The target is a histidine-containing phosphotransfer protein from Acorus.

Target sequence: MHKDTLNNIFAIISTGIRKGGSYNTTGRYMDNMQRQVANVRQDLFKQGYLDDQFLQLELLQDDVTPNFVEEVVASFFRDSPRLLSTIEHALQKSPLDFDRLDRFMHQFKGSSSSIGALRLKNESSLFREYCDECNVEGCLMSFQRVKREHAILRQKLDNYFQLLHQAGPA

Starting antibody Fv, with its heavy chain (HC) and light chain (LC) each numbered sequentially: VH: QVQLQQSGAELARPGASVKLSCKASGYNFNKGGISWVKQRTGQGLEWIGENVPKIGIAYHNEKFRGKATLTADKSSSTAYVQLSSLTSEDSAVYFCARASGSIGLDYWGQGTLVTVSA VL: DVLMTQTPLSLPVSLGDQASISCRSSQSLLVGGGINFLEWYLQKPGQSPKLLIYKASDRFSGVPDRFSGSGSGTDFTLKISRVEAEDLGVYYCFQRLQLPRTFGGGTKLEIK

Predicted complex (target, then binder):
């Protein structure tokens, strides 16, 4: 998707997500905040943290479900740490149960995919490949990258939603 | 009152292209998507993709990349699917349906039969 | 792609019987707020599909209360408490959470 097309999509979605607000004497401040939100969102896509599945979530949000995207993301970060802890404990066993590791990571990959977490989806897939190969060192290294990308994404999306909240409904 | 009126049956030869239309009425065309669904005779339903007129984009099922192209014309409240390089595998009924974010495919067109024969 | 598996493929019934149709997805359809993006459609012979159930359990407008949907995550069920002649046709489950959106293979409800 061309960069200008992606920017246009961001502008349209940002307008639709933002509830009605006032542009009284603070209109310039609110315009700058909306620009910052759009830039942060664009960077998440550009840097590969998010894919089109996240845009799909945004398009599913409507007046009946006005906080849908944020609720889906919050649910992911509420539930995924337990699953990651389960995988981490399973990686401490000897010998490794690769079938069990693969089943847990399949679940984590599915959850990551549902919110458009592209980097997490890709790292999860790599871990599952190492499980198929019975590659102990590969699984250990890949899991550390999964944990790292999970923490990074959590921080970036927390920042994004905080900015989004500040910018609208003003 | 919501109505999706699809274009008439198409008879085509292999290698040709056809463009099917779906005219929407009774609601704001920019409030919702238009999904396209393929059904071969005696077979199940297959999602082709969805056009989102408000933002001018389409989501395609990768299986239909290069086969089906989804477009829309806001001024006429009409969605289109163009099928290229037709083969007998493309012989099917093609439905359009309105996609509502919180509900689903709530209103369907009557379907357009496409027959590809030598 | 999310694989949607329906069972049975064919369900012969007598009028007035209860019918139960299963749908299993290869990935969870449950999202925040307890929402499952799973729908049920009925296609009668020669007709377009019609929406019956959305969010796994919510009946669409005009759908009789003898239709009920249940389940969460990966396992879903559509029940018809007392089958009527107008209920005959093919039932499809459909997921809308993941791209591409995918239908189940269908379950034909027919007279014994």
């Amino acid at each position: 998707m061309h960069k200008d097309t992606l920017n246009n999509i961001f502008a349209i979605i940002s307008t639709g997500i933002r509830k009605g607000g006032s542009y009284n004497t603070t209109g310039r401040y609110m315009d700058n905040m909306q620009r910052q939100v759009a830039n942060v969102r664009q960077d998440l896509f550009k840097q590969g943290y998010l894919d089109d599945q996240f845009l799909q979530l945004e398009l599913l949000q409507d007046d009946v479900t006005p906080n849908f995207v944020e609720e889906v993301v919050a649910s992911f970060f509420r539930d995924s740490p337990r699953l990651l802890s389960t995988i981490e404990h399973a990686l401490q066993k000897s010998p490794l149960d690769f079938d069990r590791l693969d089943r847990f990571m399949h679940q984590f990959k599915g959850s990551s995919s549902s919110i458009g977490a592209l980097r997490l989806k890709n790292e999860s897939s790599l871990f599952r490949e190492y499980c198929d190969e019975c590659n102990v060192e590969g699984c250990l290294m890949s899991f550390q990258r999964v944990k790292r990308e999970h923490a990074i994404l959590r921080q970036k999306l927390d920042n994004y939603f905080q900015l989004l909240h500040q910018a609208g409904p003003a | 009152q919501v109505q999706l009126q699809q274009s008439g049956a198409e008879l085509a030869r292999p290698g040709a292209s056809v463009k099917l239309s779906c005219k929407a009425s009774g609601y704001n065309f920019n409030k919702g998507g238009i999904s396209w669904v393929k059904q071969r005779t005696g077979q199940g339903l297959e999602w082709i993709g969805e056009n989102v007129p408000k933002i001018g984009i389409a989501y395609h099922n990768e299986k239909f990349r290069g086969k089906a192209t989804l477009t829309a014309d806001k001024s006429s409240s009409t969605a289109y699917v163009q099928l290229s390089s037709l083969t007998s595998e493309d012989s099917a009924v093609y439905f359009c349906a309105r996609a509502s974010g919180s509900i689903g495919l709530d209103y369907w067109g009557q379907g357009t039969l496409v027959t590809v024969s030598a | 792609d999310v694989l949607m598996t329906q069972t049975p493929l064919s369900l012969p019934v007598s009028l007035g019987d209860q019918a139960s149709i299963s749908c299993r997805s290869s990935q969870s359809l449950l999202v925040g707020g307890g929402i499952n993006f799973l729908e049920w459609y009925l296609q009668k012979p020669g007709q377009s599909p019609k929406l019956l159930i959305y969010k796994a359990s919510d009946r669409f407008s005009g759908v009789p209360d003898r239709f009920s949907g249940s389940g969460s995550g990966t396992d879903f069920t559509l029940k018809i408490s007392r089958v009527e002649a107008e209920d005959l046709g093919v039932y499809y489950c459909f997921q809308r959470l993941q791209l591409p959106r995918t239908f189940g293979g269908g379950t034909k409800l027919e007279i014994k």

However plausible, the structures and binding effects described here are computed predictions, not measurements.

## Step 1: HC S102N

HC S102N would impair recognition of the target. True?

True, recognition is predicted to suffer. HC S102, in CDR-H3, hydrogen-bonds to target D62 through both backbone and side chain. With asparagine, no reliable pose emerges, perhaps because the longer side chain fits poorly there. The starting antibody remains the working design.

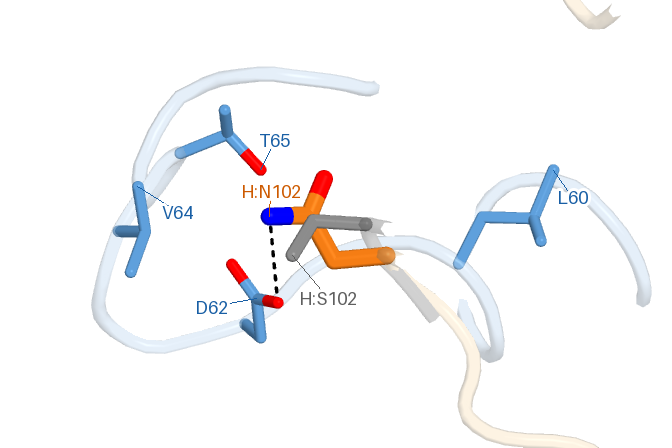
HC S102N is shown with the old side chain gray, the new one orange, and target L60, D62, V64 and T65 blue. Here and below, any dashes link polar atoms that lie close in one sampled model; only those that persist from model to model count as bonds in the text.

## Step 2: HC Y59W + LC R96Q

Is the HC Y59W + LC R96Q variant a stronger binder than the working design?

No, the two are predicted to be equivalent. In CDR-H2, HC Y59 rests on target L59, while the larger tryptophan also reaches target D52, L55 and Q56. In CDR-L3, LC R96 grazes target L60, whereas glutamine makes a backbone hydrogen bond to target Q56. HC S102 loses its backbone bond to target D62, possibly offsetting these gains. Neither mutation is kept.

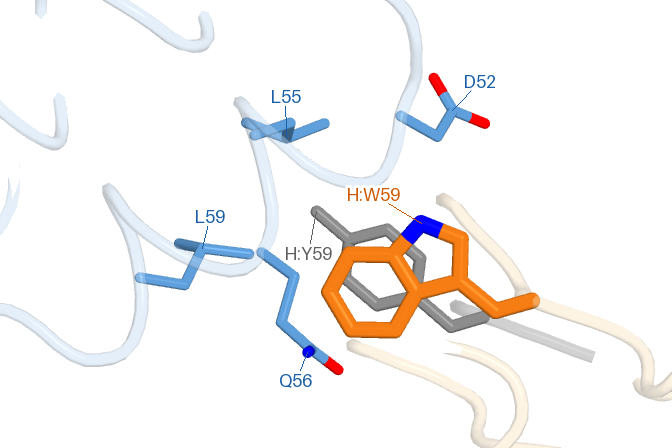
HC Y59W is shown with target D52, L55, Q56 and L59.

## Step 3: HC Y59W + LC G32L

Does binding survive HC Y59W + LC G32L intact?

No, modelled binding weakens, and the pair is dropped. Beforehand, HC Y59 lies against target L59, and LC G32 in CDR-L1 skims target E71, V72 and S75. The variant cannot be placed reliably. Since tryptophan is tolerated in step 2, suspicion falls on leucine, though this step does not isolate it.

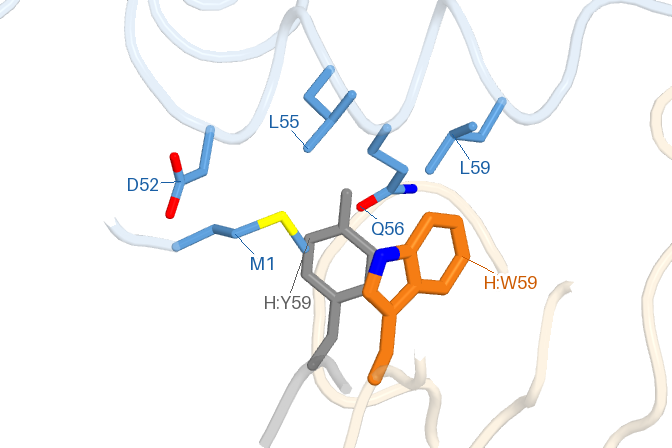
HC Y59W is shown with target M1, D52, L55, Q56 and L59.

## Step 4: LC Q98H

Where does LC Q98H stand relative to the working design in binding the target?

It is predicted to stand level and is not adopted. LC Q98 in CDR-L3 sits against target S114, while histidine only brushes target Q53. HC I55 also loses contact with target L59. Neither lost contact appears essential here.

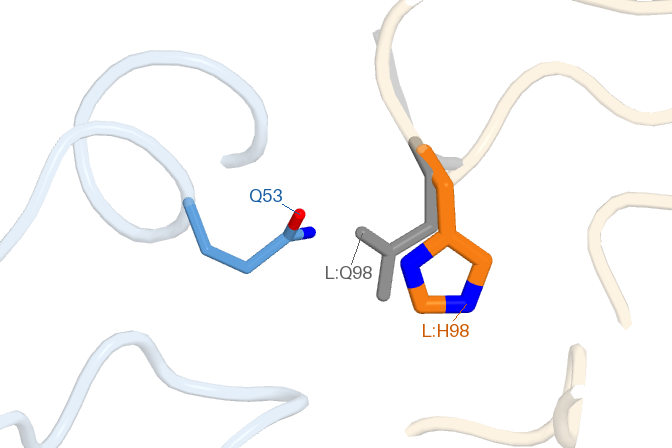
LC Q98H is shown with target Q53, the old binder overlaid on the new pose.

## Step 5: LC Q98N + LC L99V

If the LC Q98N + LC L99V variant were built, would it beat the working design at binding?

Probably not; it is predicted to fall short and is set aside. LC Q98 contacts target S114, while LC L99 rests on target Q56 and makes a backbone hydrogen bond to target Q53. Shortening both side chains may loosen this packing, but without a dependable pose the cause is uncertain.

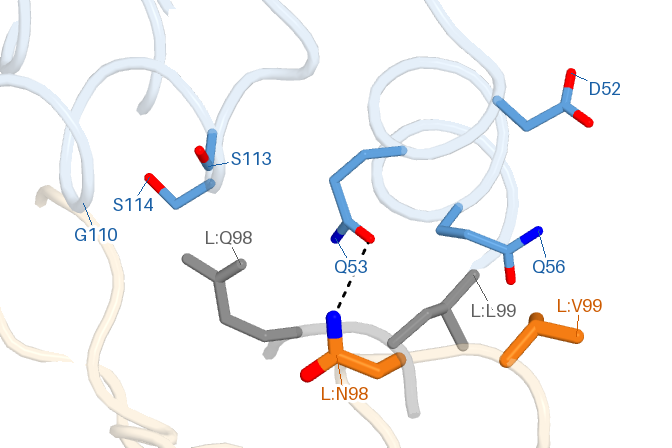
LC Q98N + LC L99V is shown with target D52, Q53, Q56, G110, S113 and S114.

## Step 6: HC Y59Q + HC A99D

HC Y59Q + HC A99D would impair recognition of the target. True?

Not true; predicted recognition improves, and both mutations join the working design. Where tyrosine leans on target L59, HC Q59 meets target L55 and hydrogen-bonds to the backbone of target D52, a role suited to its flexible amide. HC position 99 has no steady target contact before or after, though an indirect contribution remains possible.

Elsewhere, HC I57 gains target L55, LC R96 gains a backbone hydrogen bond to target Q56, LC L99 trades target Q56 for D52, and HC I55 loses target L59.

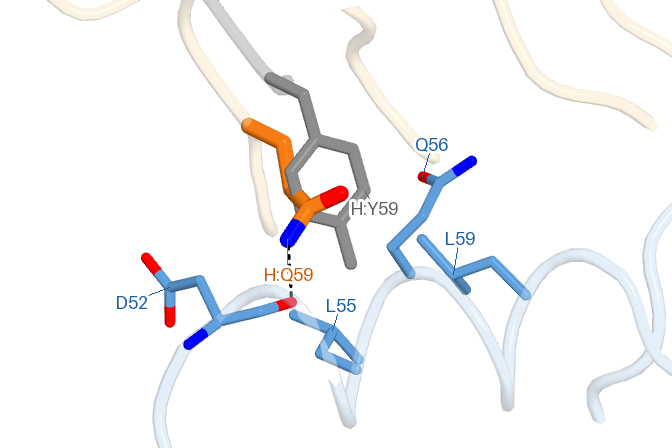
HC Y59Q is shown with target D52, L55, Q56 and L59.

## Step 7: HC S102G + LC L97I

Is the HC S102G + LC L97I variant a stronger binder than the working design?

No, it is predicted to be far weaker and is discarded. Glycine removes the hydroxyl that HC S102 offers target D62. Isoleucine branches close to the main chain and might disturb the backbone hydrogen bond between LC L97 and target Q53. No trustworthy pose emerges, and either mutation could be responsible.

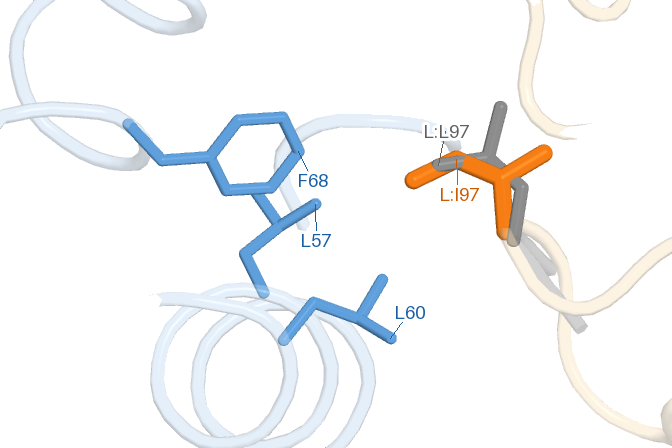
LC L97I is shown with target L57, L60 and F68.

## Step 8: LC G32L

Does binding survive LC G32L intact?

No, predicted binding weakens sharply, so glycine stays. LC G32 lightly touches target S75, and the leucine variant has no convincing placement. In the working design's present orientation, there may be too little room for a bulky side chain.

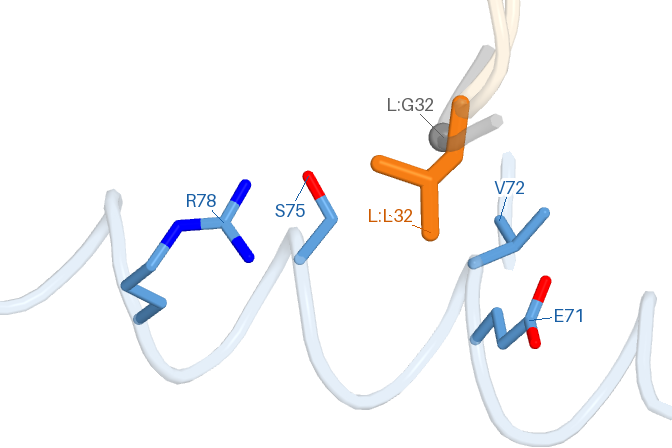
LC G32L is shown with target E71, V72, S75 and R78.

## Step 9: HC I57A + LC Q98H

Where does HC I57A + LC Q98H stand relative to the working design?

It falls behind in predicted binding and is not kept. HC I57 in CDR-H2 lies against target N8 and L55, whereas alanine makes no lasting contact. LC H98 still touches target S114 but lacks the hydrogen bond that glutamine now makes there. Either loss could matter, even though LC L99 regains target Q56.

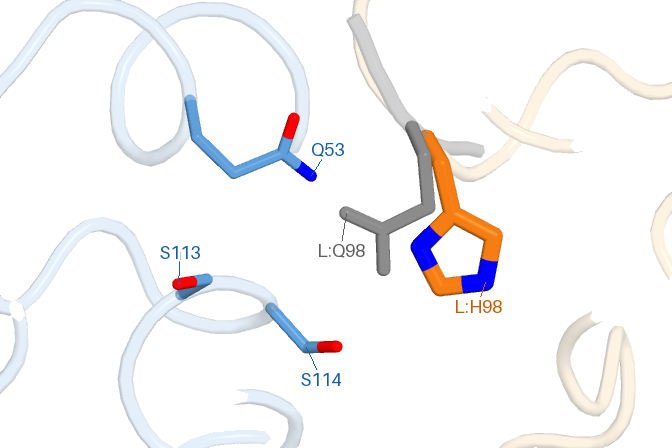
LC Q98H is shown with target Q53, S113 and S114.

## Step 10: HC G56T

If the HC G56T variant were built, would it beat the working design at binding?

Probably not; they are expected to be even. Glycine and threonine both just graze target N8 from CDR-H2, so the added side chain seems to find little to do. The working design is unchanged.

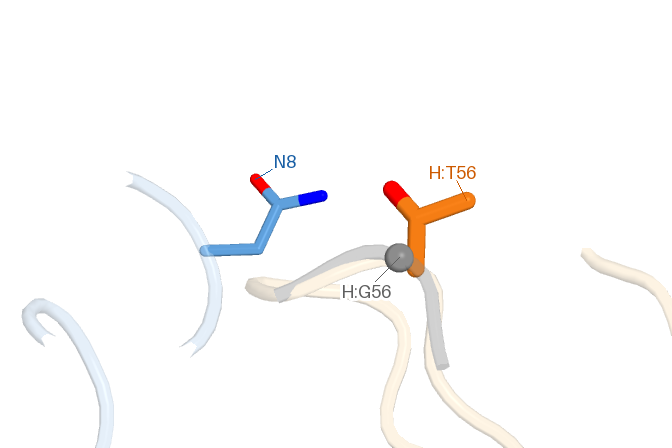
HC G56T is shown with target N8.

## Step 11: HC I57D

HC I57D would impair recognition of the target. True?

True, modelled recognition declines, and isoleucine stays. Aspartate gives up the contacts with target N8 and L55, and HC I55 loses target I12. New packing of LC R96 against target L60 and LC L99 against target Q56 apparently cannot compensate. Together with step 9, this suggests that HC position 57 benefits from nonpolar bulk.

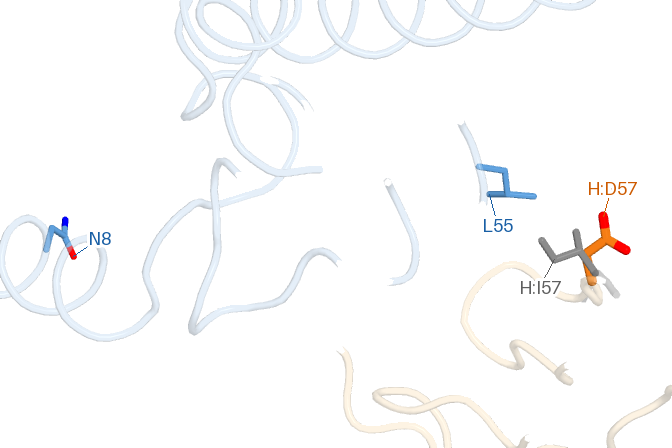
HC I57D is shown with target N8 and L55.

## Step 12: HC I57R + HC S102D

Is the HC I57R + HC S102D variant a stronger binder than the working design?

No, its computed binding is far weaker, and both mutations are dropped. Arginine puts a charge where isoleucine meets target N8 and L55. Aspartate replaces the serine bonded to target D62 and could repel that acidic residue. With no reliable pose, both explanations remain inferences.

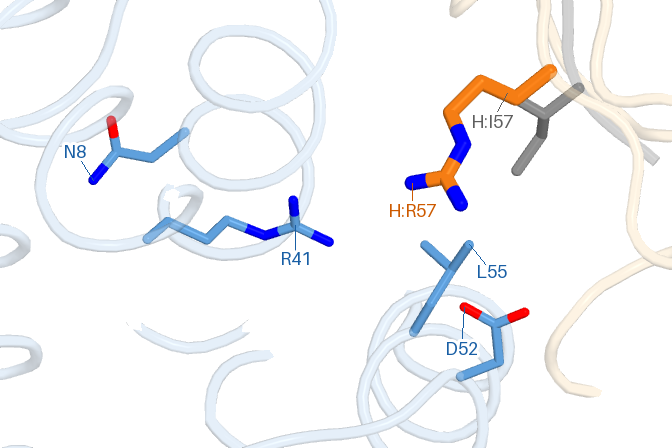
HC I57R is shown with target N8, R41, D52 and L55.

## Step 13: LC R96N

Does binding survive LC R96N intact?

Yes, and it is predicted to improve, so the mutation is carried forward. Asparagine keeps arginine's backbone hydrogen bond to target Q56, but the pose shifts. HC K54, I55 and I57 gain target F10, I13 and I17, respectively. Meanwhile, HC I55 leaves target I12, HC Q59 loses its bond to target D52, and HC S102 loses its backbone bond to target D62. The smaller, neutral residue may let CDR-H2 settle better against the target's nonpolar helix face.

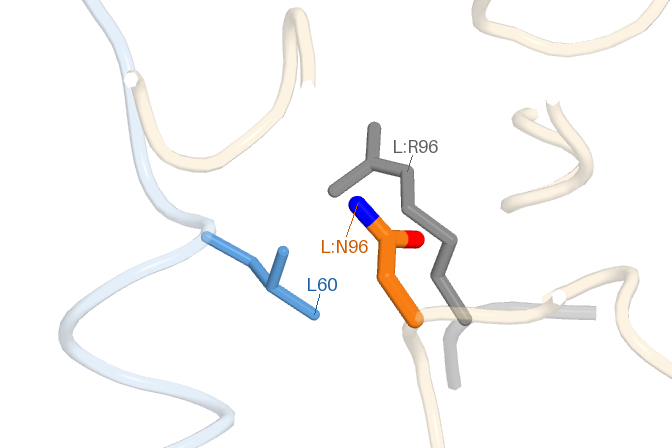
LC R96N is shown with target L60.

## Step 14: HC G101N

Where does HC G101N stand relative to the working design?

It is level in predicted binding and is not retained. HC G101 in CDR-H3 skims target L59 and L60. Asparagine, in a different pose, hydrogen-bonds to target Y130 and rests against target Y130 and M141. These contacts belong to another arrangement, so they do not simply add to the existing interface.

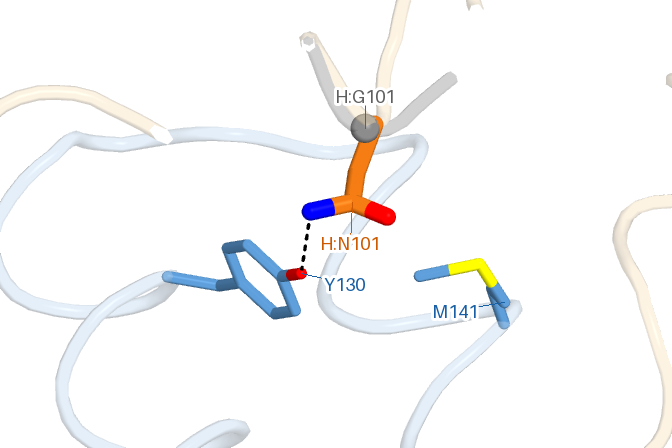
HC G101N is shown with target Y130 and M141, the old binder overlaid on the new pose.

## Step 15: LC G32L + LC R101K

If the LC G32L + LC R101K variant were built, would it beat the working design at binding?

Most likely, yes; predicted binding improves, and both mutations are kept. LC G32 only brushes target F68 and V72, whereas leucine nestles against target F68, E71 and V72. LC position 101, in CDR-L3, grazes target Q56 with either side chain. LC I35 gains target F68, and HC I55 gains target L55. HC Q59 switches its hydrogen bond from target Q56 to the D52 backbone, while LC Q98 loses its bond to target S114.

Why the contrast with steps 3 and 8? The shift in step 13 may make room for leucine, or LC R101K may help; neither effect is isolated.

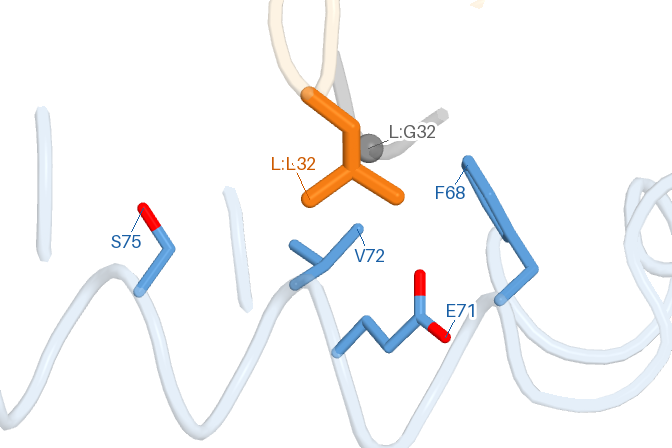
LC G32L is shown with target F68, E71, V72 and S75.

## What the predictions favor

The best design carries HC Y59Q + HC A99D + LC G32L + LC R96N + LC R101K and is predicted to bind far better than the start, with a confidently modelled interface.

Final sequence: VH: QVQLQQSGAELARPGASVKLSCKASGYNFNKGGISWVKQRTGQGLEWIGENVPKIGIAQHNEKFRGKATLTADKSSSTAYVQLSSLTSEDSAVYFCARDSGSIGLDYWGQGTLVTVSA VL: DVLMTQTPLSLPVSLGDQASISCRSSQSLLVLGGINFLEWYLQKPGQSPKLLIYKASDRFSGVPDRFSGSGSGTDFTLKISRVEAEDLGVYYCFQNLQLPKTFGGGTKLEIK

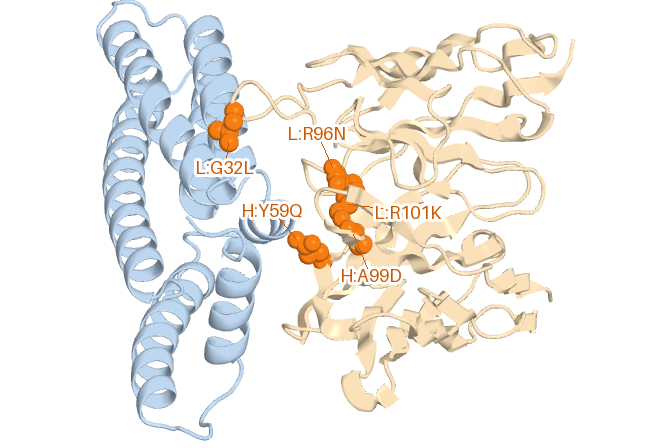
The final complex is shown with the target pale blue, the binder pale orange, and side chains that differ from the start as orange spheres.

The predictions favor nonpolar side chains over two target patches. HC V52, I55 and I57 together cover target I13, I17, L55 and L59, with HC K54 against target F10. LC V31, L32, I35 and F37 gather around target F68, although leucine at LC position 32 is favored only in the design that also carries LC N96 and K101.

Polar contacts complete the interface. Target D62 takes a hydrogen bond from the small HC S102 and a salt bridge from LC K55, while the amide of HC Q59 reaches the target D52 backbone. LC N96, L97 and L99 hold target Q53 and Q56 through backbone bonds, with asparagine preferred to arginine at LC position 96.

The predictions argue against replacing HC S102 or putting a small or charged residue at HC position 57. Shortening LC Q98 and L99 together is also disfavored, and adding bulk at LC position 32 is risky unless the pose accommodates it.